Interviewer: The target is a 2Fe-2S ferredoxin-type domain-containing protein from Bacteria, and the binder is a nanobody.
Target sequence: MPIVTLMPSGRFIEVPSGTLLFDAACRAGLPVASSCSAEAVCGKCVMKIQSGMEKLSAPTEHEKRLLLRDKREASERISCMVRLYGDCTVSTSYW
Starting nanobody, the first parent: QVQLQESGGGVVGPGGSLRLACAFSGRLDNMKYNAWFRQTPGEERDFVAAIRWADGSISYGDFVEGRFTITRDNAKNTVNLQMNFLKPEDTADYYCAALKRELPVVGWLYWGQGTQVTVSS
The structures and the outcomes alike are computed, not measured: both come from a model, which judges binding by how it scores the interface.
Counting straight along the nanobody chain, the first variant has two edits in CDR3: V to E at position 106 and G to L at position 107. How does it fare?

Designer: It is predicted to diminish binding, so the parent stays. In the parent, V106 rests against target R11 and I13, while G107 forms a backbone-to-backbone H-bond with target F12. The model doesn't settle on a placement for E106 or L107, so their contacts can't be read. Perhaps a charged side chain is a poor replacement for V beside I13, but the two edits came together and neither can be blamed alone.

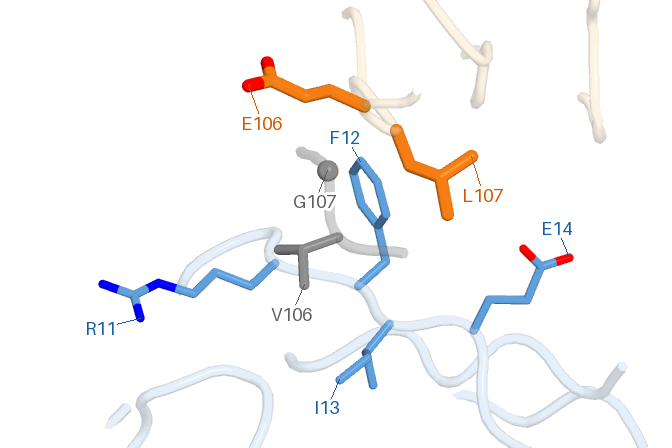
V106E and G107L beside target R11, F12, I13 and E14, with the old side chains gray, the new ones orange and the target's residues blue. Here and below, any dashes link polar atoms that lie close in one sampled model; the discussion ignores those that don't recur across predictions.

Interviewer: Take position 107 alone, then. What about G to Y?

Designer: Predicted affinity is lower, and G107 is kept. The parent's G has no side chain and meets target F12 through its backbone. Y brings a large ring, and the model finds no placement for it that can be trusted. My inference is that there is little room for such bulk here.

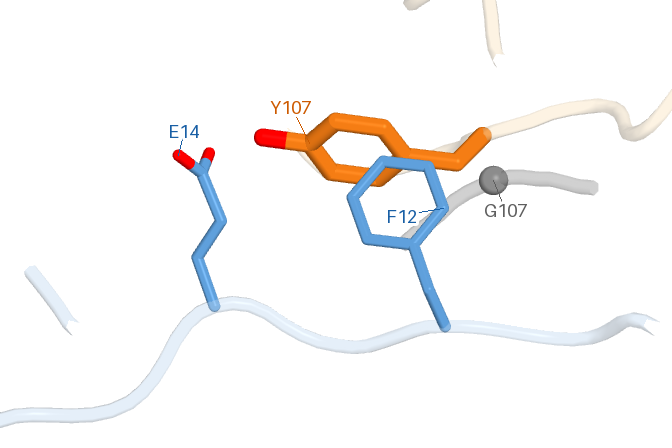
G107Y near target F12 and E14, with the variant laid onto the parent's pose.

Interviewer: The next edit is in CDR2: S to F at position 57.

Designer: This one is also predicted to diminish binding, and it isn't carried forward. S57 has no lasting contact with the target in the parent, so no known interaction is being given up. F57 has no dependable modelled position either. The contacts don't explain the drop; all that is certain is that a small polar residue has become a large greasy one.

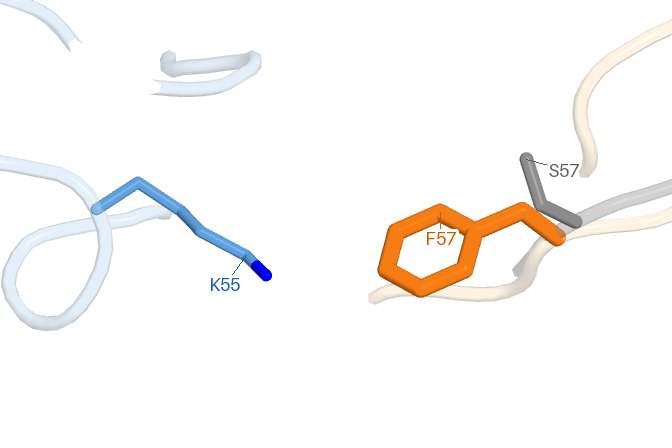
S57F in CDR2, with target K55 drawn.

Interviewer: Back in CDR3, consider V to E at position 105.

Designer: Predicted affinity is essentially unchanged, so the parent remains as it was. V105 lies against target I13 and shares a backbone-to-backbone H-bond with target E14. E105 keeps both and adds a salt bridge with target R27. Opposite charges suit each other, but here the extra pairing brings no predicted benefit. It may be offset by placing an acid close to E14, which is also negative.

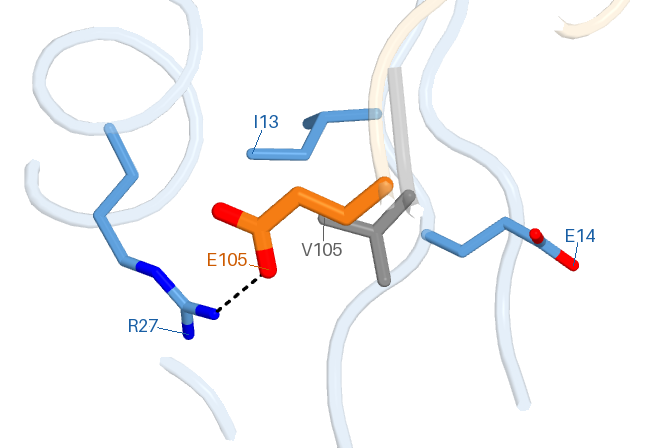
V105E beside target I13, E14 and R27.

Interviewer: Now a pair: R to L at position 52 in CDR2, and L to R at position 109 in CDR3.

Designer: The pair is predicted to weaken binding, and the parent keeps R52 and L109. R52 does a lot there: its side chain H-bonds to the backbone of target M1, lies along I3 and forms a salt bridge with D87. L109 nestles against target T5 and G10 and has a backbone-to-backbone H-bond with G10. Neither new residue is placed with confidence. L has no charge to offer D87, which probably hurts, though the share of each edit is unknown.

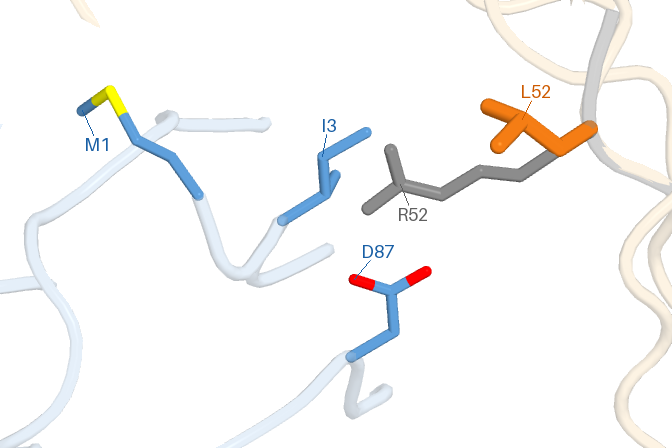
R52L near target M1, I3 and D87, with the variant laid onto the parent's pose.

Interviewer: What does G to R at position 107 do?

Designer: Predicted affinity falls, and G stays. Target E14 is nearby, so a positive charge might look attractive, yet the model gives no reliable pose for R107. As with Y, the likely trouble is a long side chain where the parent has none.

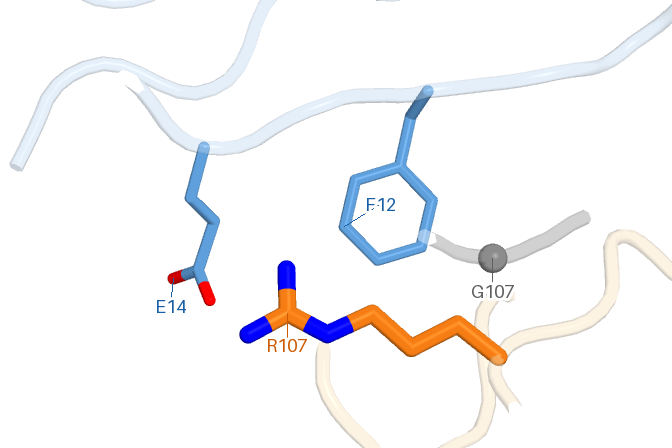
G107R near target F12 and E14, with the variant laid onto the parent's pose.

Interviewer: And a smaller, negative residue at the same place, G to D at position 107?

Designer: That is predicted to diminish binding too, so the parent is unchanged. D107 has no trustworthy placement, and whether the backbone H-bond to target F12 survives can't be told. Since R and D carry opposite charges and both do worse, charge alone is unlikely to be the issue; having any sizeable side chain may be.

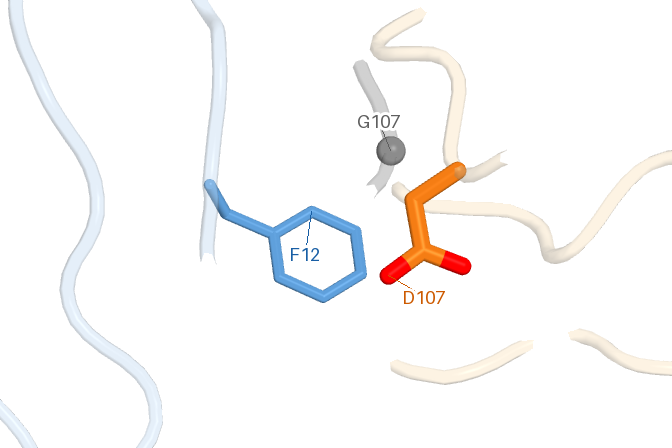
G107D near target F12, with the variant laid onto the parent's pose.

Interviewer: Position 109 next, L to Y.

Designer: Predicted affinity is lower, and L109 is retained. L is a compact greasy residue lying against target T5 and G10. Y is larger and carries a hydroxyl, and its modelled position is too uncertain to read. The added size is a plausible cause.

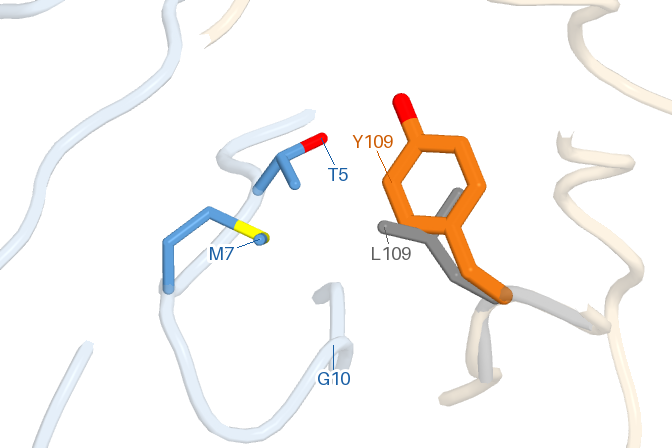
L109Y near target T5, M7 and G10.

Interviewer: How about R to H at position 52?

Designer: It is predicted to diminish binding, and R52 remains. The parent's R reaches the backbone of target M1, I3 and the acid D87. H is shorter and mostly uncharged at neutral pH, so it is probably a weaker partner for D87, although its pose isn't clear enough to show what is lost.

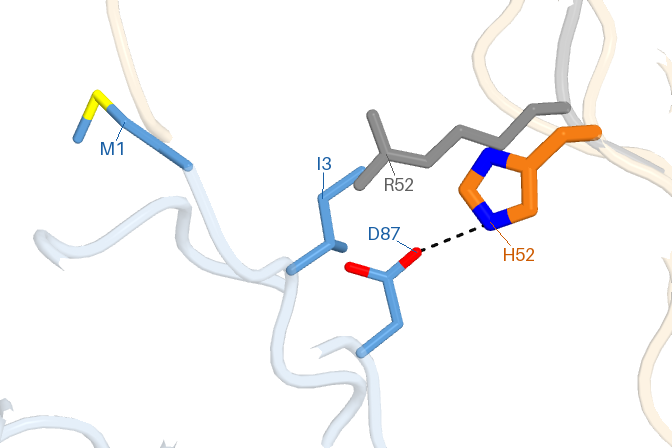
R52H near target M1, I3 and D87.

Interviewer: Another CDR3 pair: V to T at position 106 with W to Y at position 108.

Designer: This variant is predicted to boost binding, and it becomes the parent with both edits. V106 touches target R11 and I13; T106 keeps only I13. W108 lies over target R11, and Y108 still does. On contacts alone, then, nothing accounts for the gain. Both new side chains carry a hydroxyl, which may suit a site with charged residues such as R11, but the edits aren't separated.

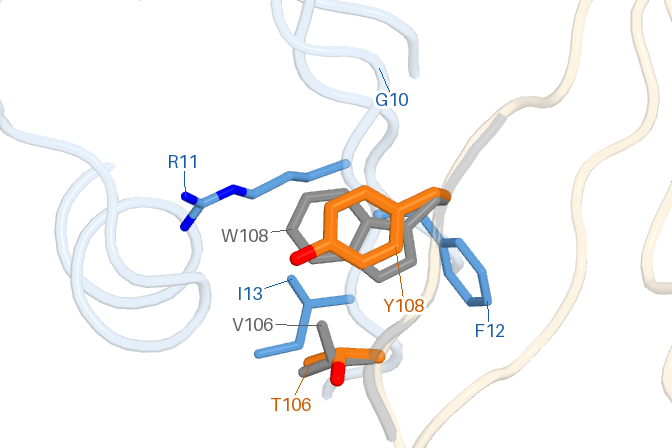
V106T and W108Y near target G10, R11, F12 and I13.

Interviewer: On that new parent, try Y to K at position 33 in CDR1.

Designer: Predicted affinity is much higher, and K33 joins T106 and Y108 in the parent. Y33 has an H-bond to target T5. K33 gives that up, but lies against target I3 and forms a salt bridge with D87, the same acid that R52 holds. Nearby, V105 gains packing against target I13 and E14, and L109 now touches R11. The likeliest reason is the positive charge placed beside an acid.

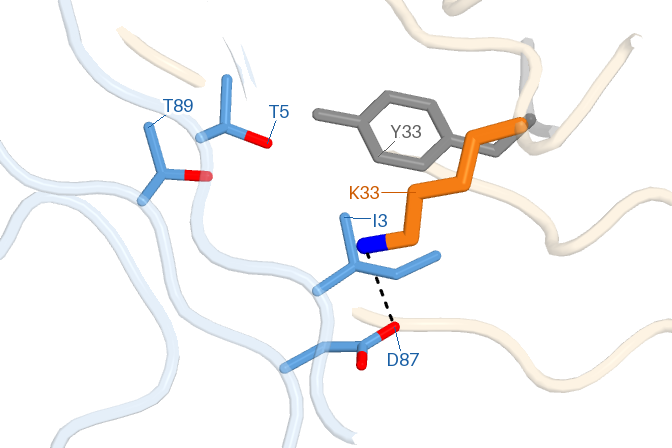
Y33K near target I3, T5, D87 and T89.

Interviewer: What of R to S at position 101, in CDR3?

Designer: It makes no real difference to predicted binding, and the parent keeps R101. That residue only grazes target F12 and E14, and S101 only grazes F12. Elsewhere, K32 loses its contact with target I3 and V105 its contact with I13. R101 seems to contribute little, so swapping it for a small polar residue costs little.

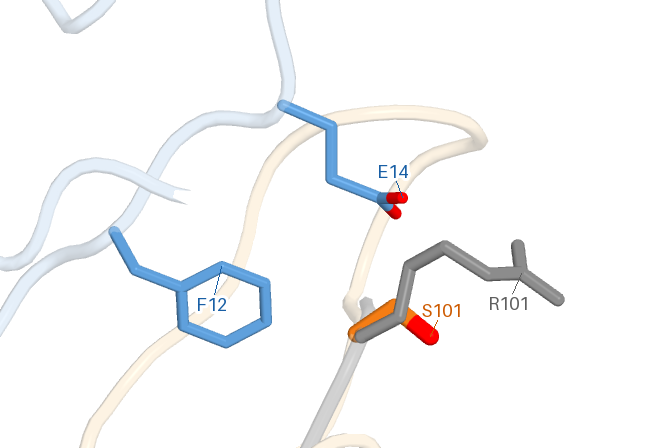
R101S near target F12 and E14.

Interviewer: Two edits again: G to P at position 107 and L to I at position 109.

Designer: The pair is predicted to diminish binding sharply, and neither edit is kept. P107 and I109 still touch the target, P107 at F12 and I109 at G10, R11 and F12. R101 even gains a salt bridge with target E14. But the backbone H-bonds of 105, 107 and 109 to E14, F12 and G10 all disappear. P is rigid and limits backbone H-bonding, so it is a reasonable suspect, though I109 can't be cleared.

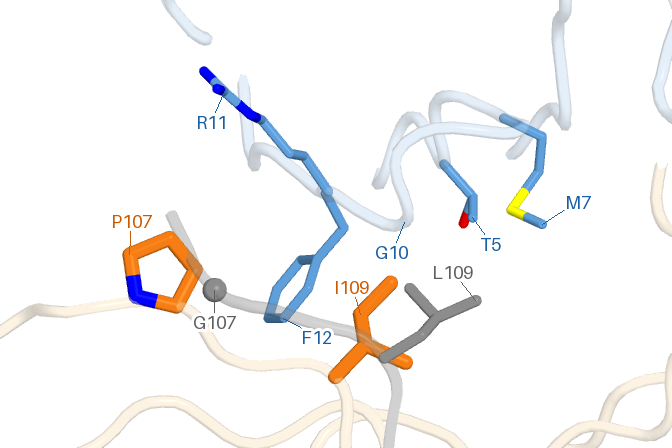
G107P and L109I near target T5, M7, G10, R11 and F12.

Interviewer: Then R to K at position 52 together with L to F at position 109?

Designer: Predicted affinity is far lower, and the parent holds. K keeps the positive charge for target D87 but has a differently shaped end group from R, while F is bulkier than L. The model places neither confidently, so this variant can't say which edit matters more.

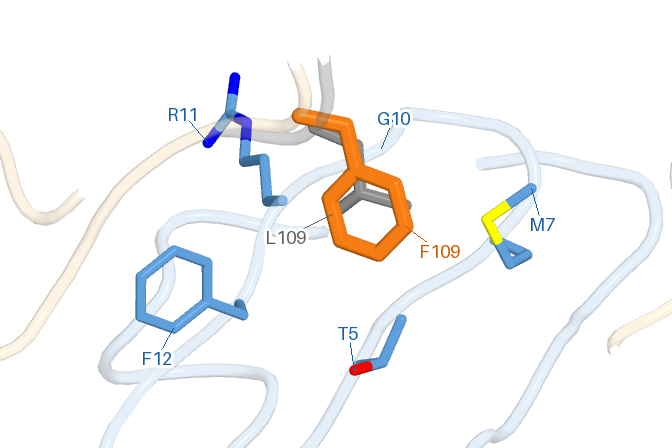
L109F, from the variant that also carries R52K, near target T5, M7, G10, R11 and F12.

Interviewer: Return to position 101, this time with R to I.

Designer: It is predicted to diminish binding, so R101 stays. Oddly, the contacts look fuller: I101 lies against target F12, and L109 reaches F12 as well. The contacts don't explain the loss. One possibility is that a greasy residue suits this spot, near the charged E14, less well than R or S.

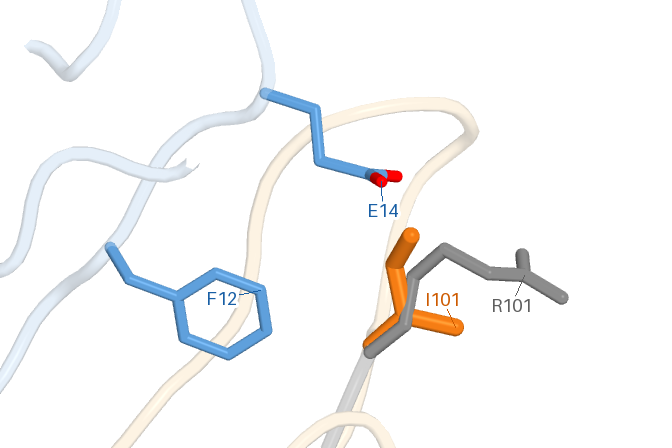
R101I near target F12 and E14.

Interviewer: G to D at position 107 was tried on the first parent. What happens on the current one?

Designer: Predicted affinity drops heavily, and G107 stays once more. D107 again has no confident placement, so the fate of the backbone H-bond with target F12 is unclear. The improvements elsewhere don't make this position more tolerant.

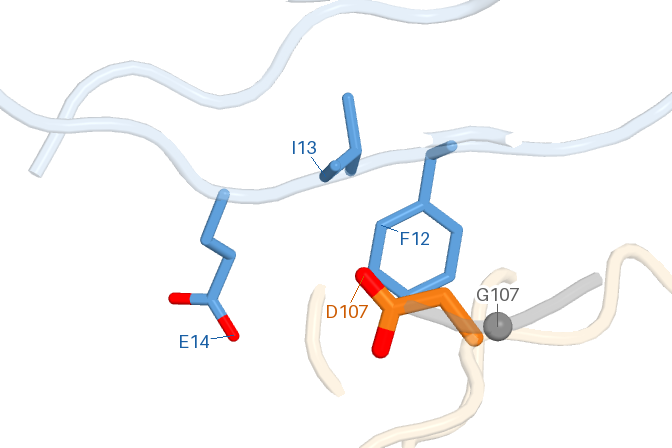
G107D near target F12, I13 and E14, with the variant laid onto the current parent's pose.

Interviewer: And L to F at position 109, without the change at 52?

Designer: Alone, it is predicted to diminish binding strongly, and L109 is kept. F109 holds on to every contact L109 has, to target T5, G10 and R11, including the backbone H-bond with G10, and adds M7. The losses are around it: K32 leaves target I3, F37 leaves T89 and V105 leaves E14. The larger ring probably pushes the neighbouring contacts out of place.

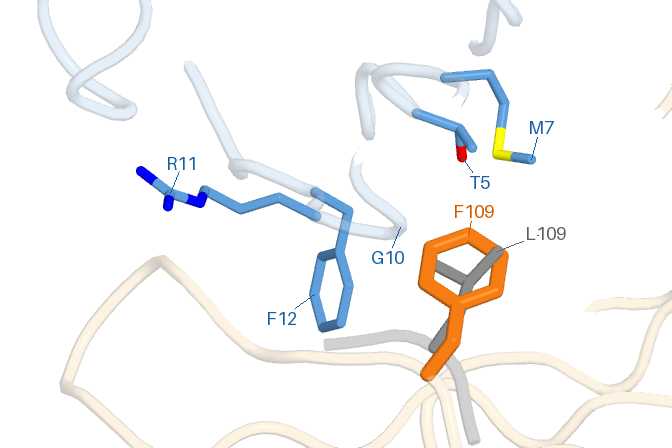
L109F near target T5, M7, G10, R11 and F12.

Interviewer: Which design comes out on top?

Designer: The parent that carries Y33K, V106T and W108Y. Its predicted affinity is far higher than the starting nanobody's, though whether it really binds is unknown.
Final nanobody: QVQLQESGGGVVGPGGSLRLACAFSGRLDNMKKNAWFRQTPGEERDFVAAIRWADGSISYGDFVEGRFTITRDNAKNTVNLQMNFLKPEDTADYYCAALKRELPVTGYLYWGQGTQVTVSS

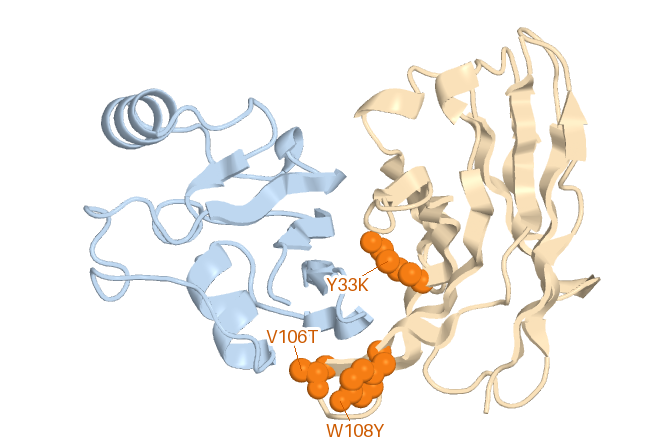
The whole final complex, with the target pale blue, the nanobody pale orange and the side chains that differ from the start shown as orange spheres.

Interviewer: So what does this target want from a binder?

Designer: The predictions favor positive side chains facing its acids. K33 and R52 share target D87, and K32 pairs with E14. At 52, H does worse alone, and L and K do worse in pairs, so R is the safest choice.

They also favor CDR3 running along the target's 10 to 14 stretch, held by backbone H-bonds from V105, G107 and L109. Position 107 wants no side chain: Y, R and D each fail to help alone, and L and P do no better in pairs. Position 109 wants L, since Y and F each lower predicted affinity, while R and I were seen only alongside other edits. T106 and Y108 are favored together, with their separate shares unknown.

Greasy framework residues F37, F47 and W111, with L99 in CDR3, complete the surface, but none of them was varied. Positions 101 and 105 look more forgiving: S101 and E105 change little, though I101 does worse. What to avoid is bulk at 107 or 109, the loss of R52, and a large greasy residue at 57. An added contact is no guarantee either, as E105, I101 and F109 all show.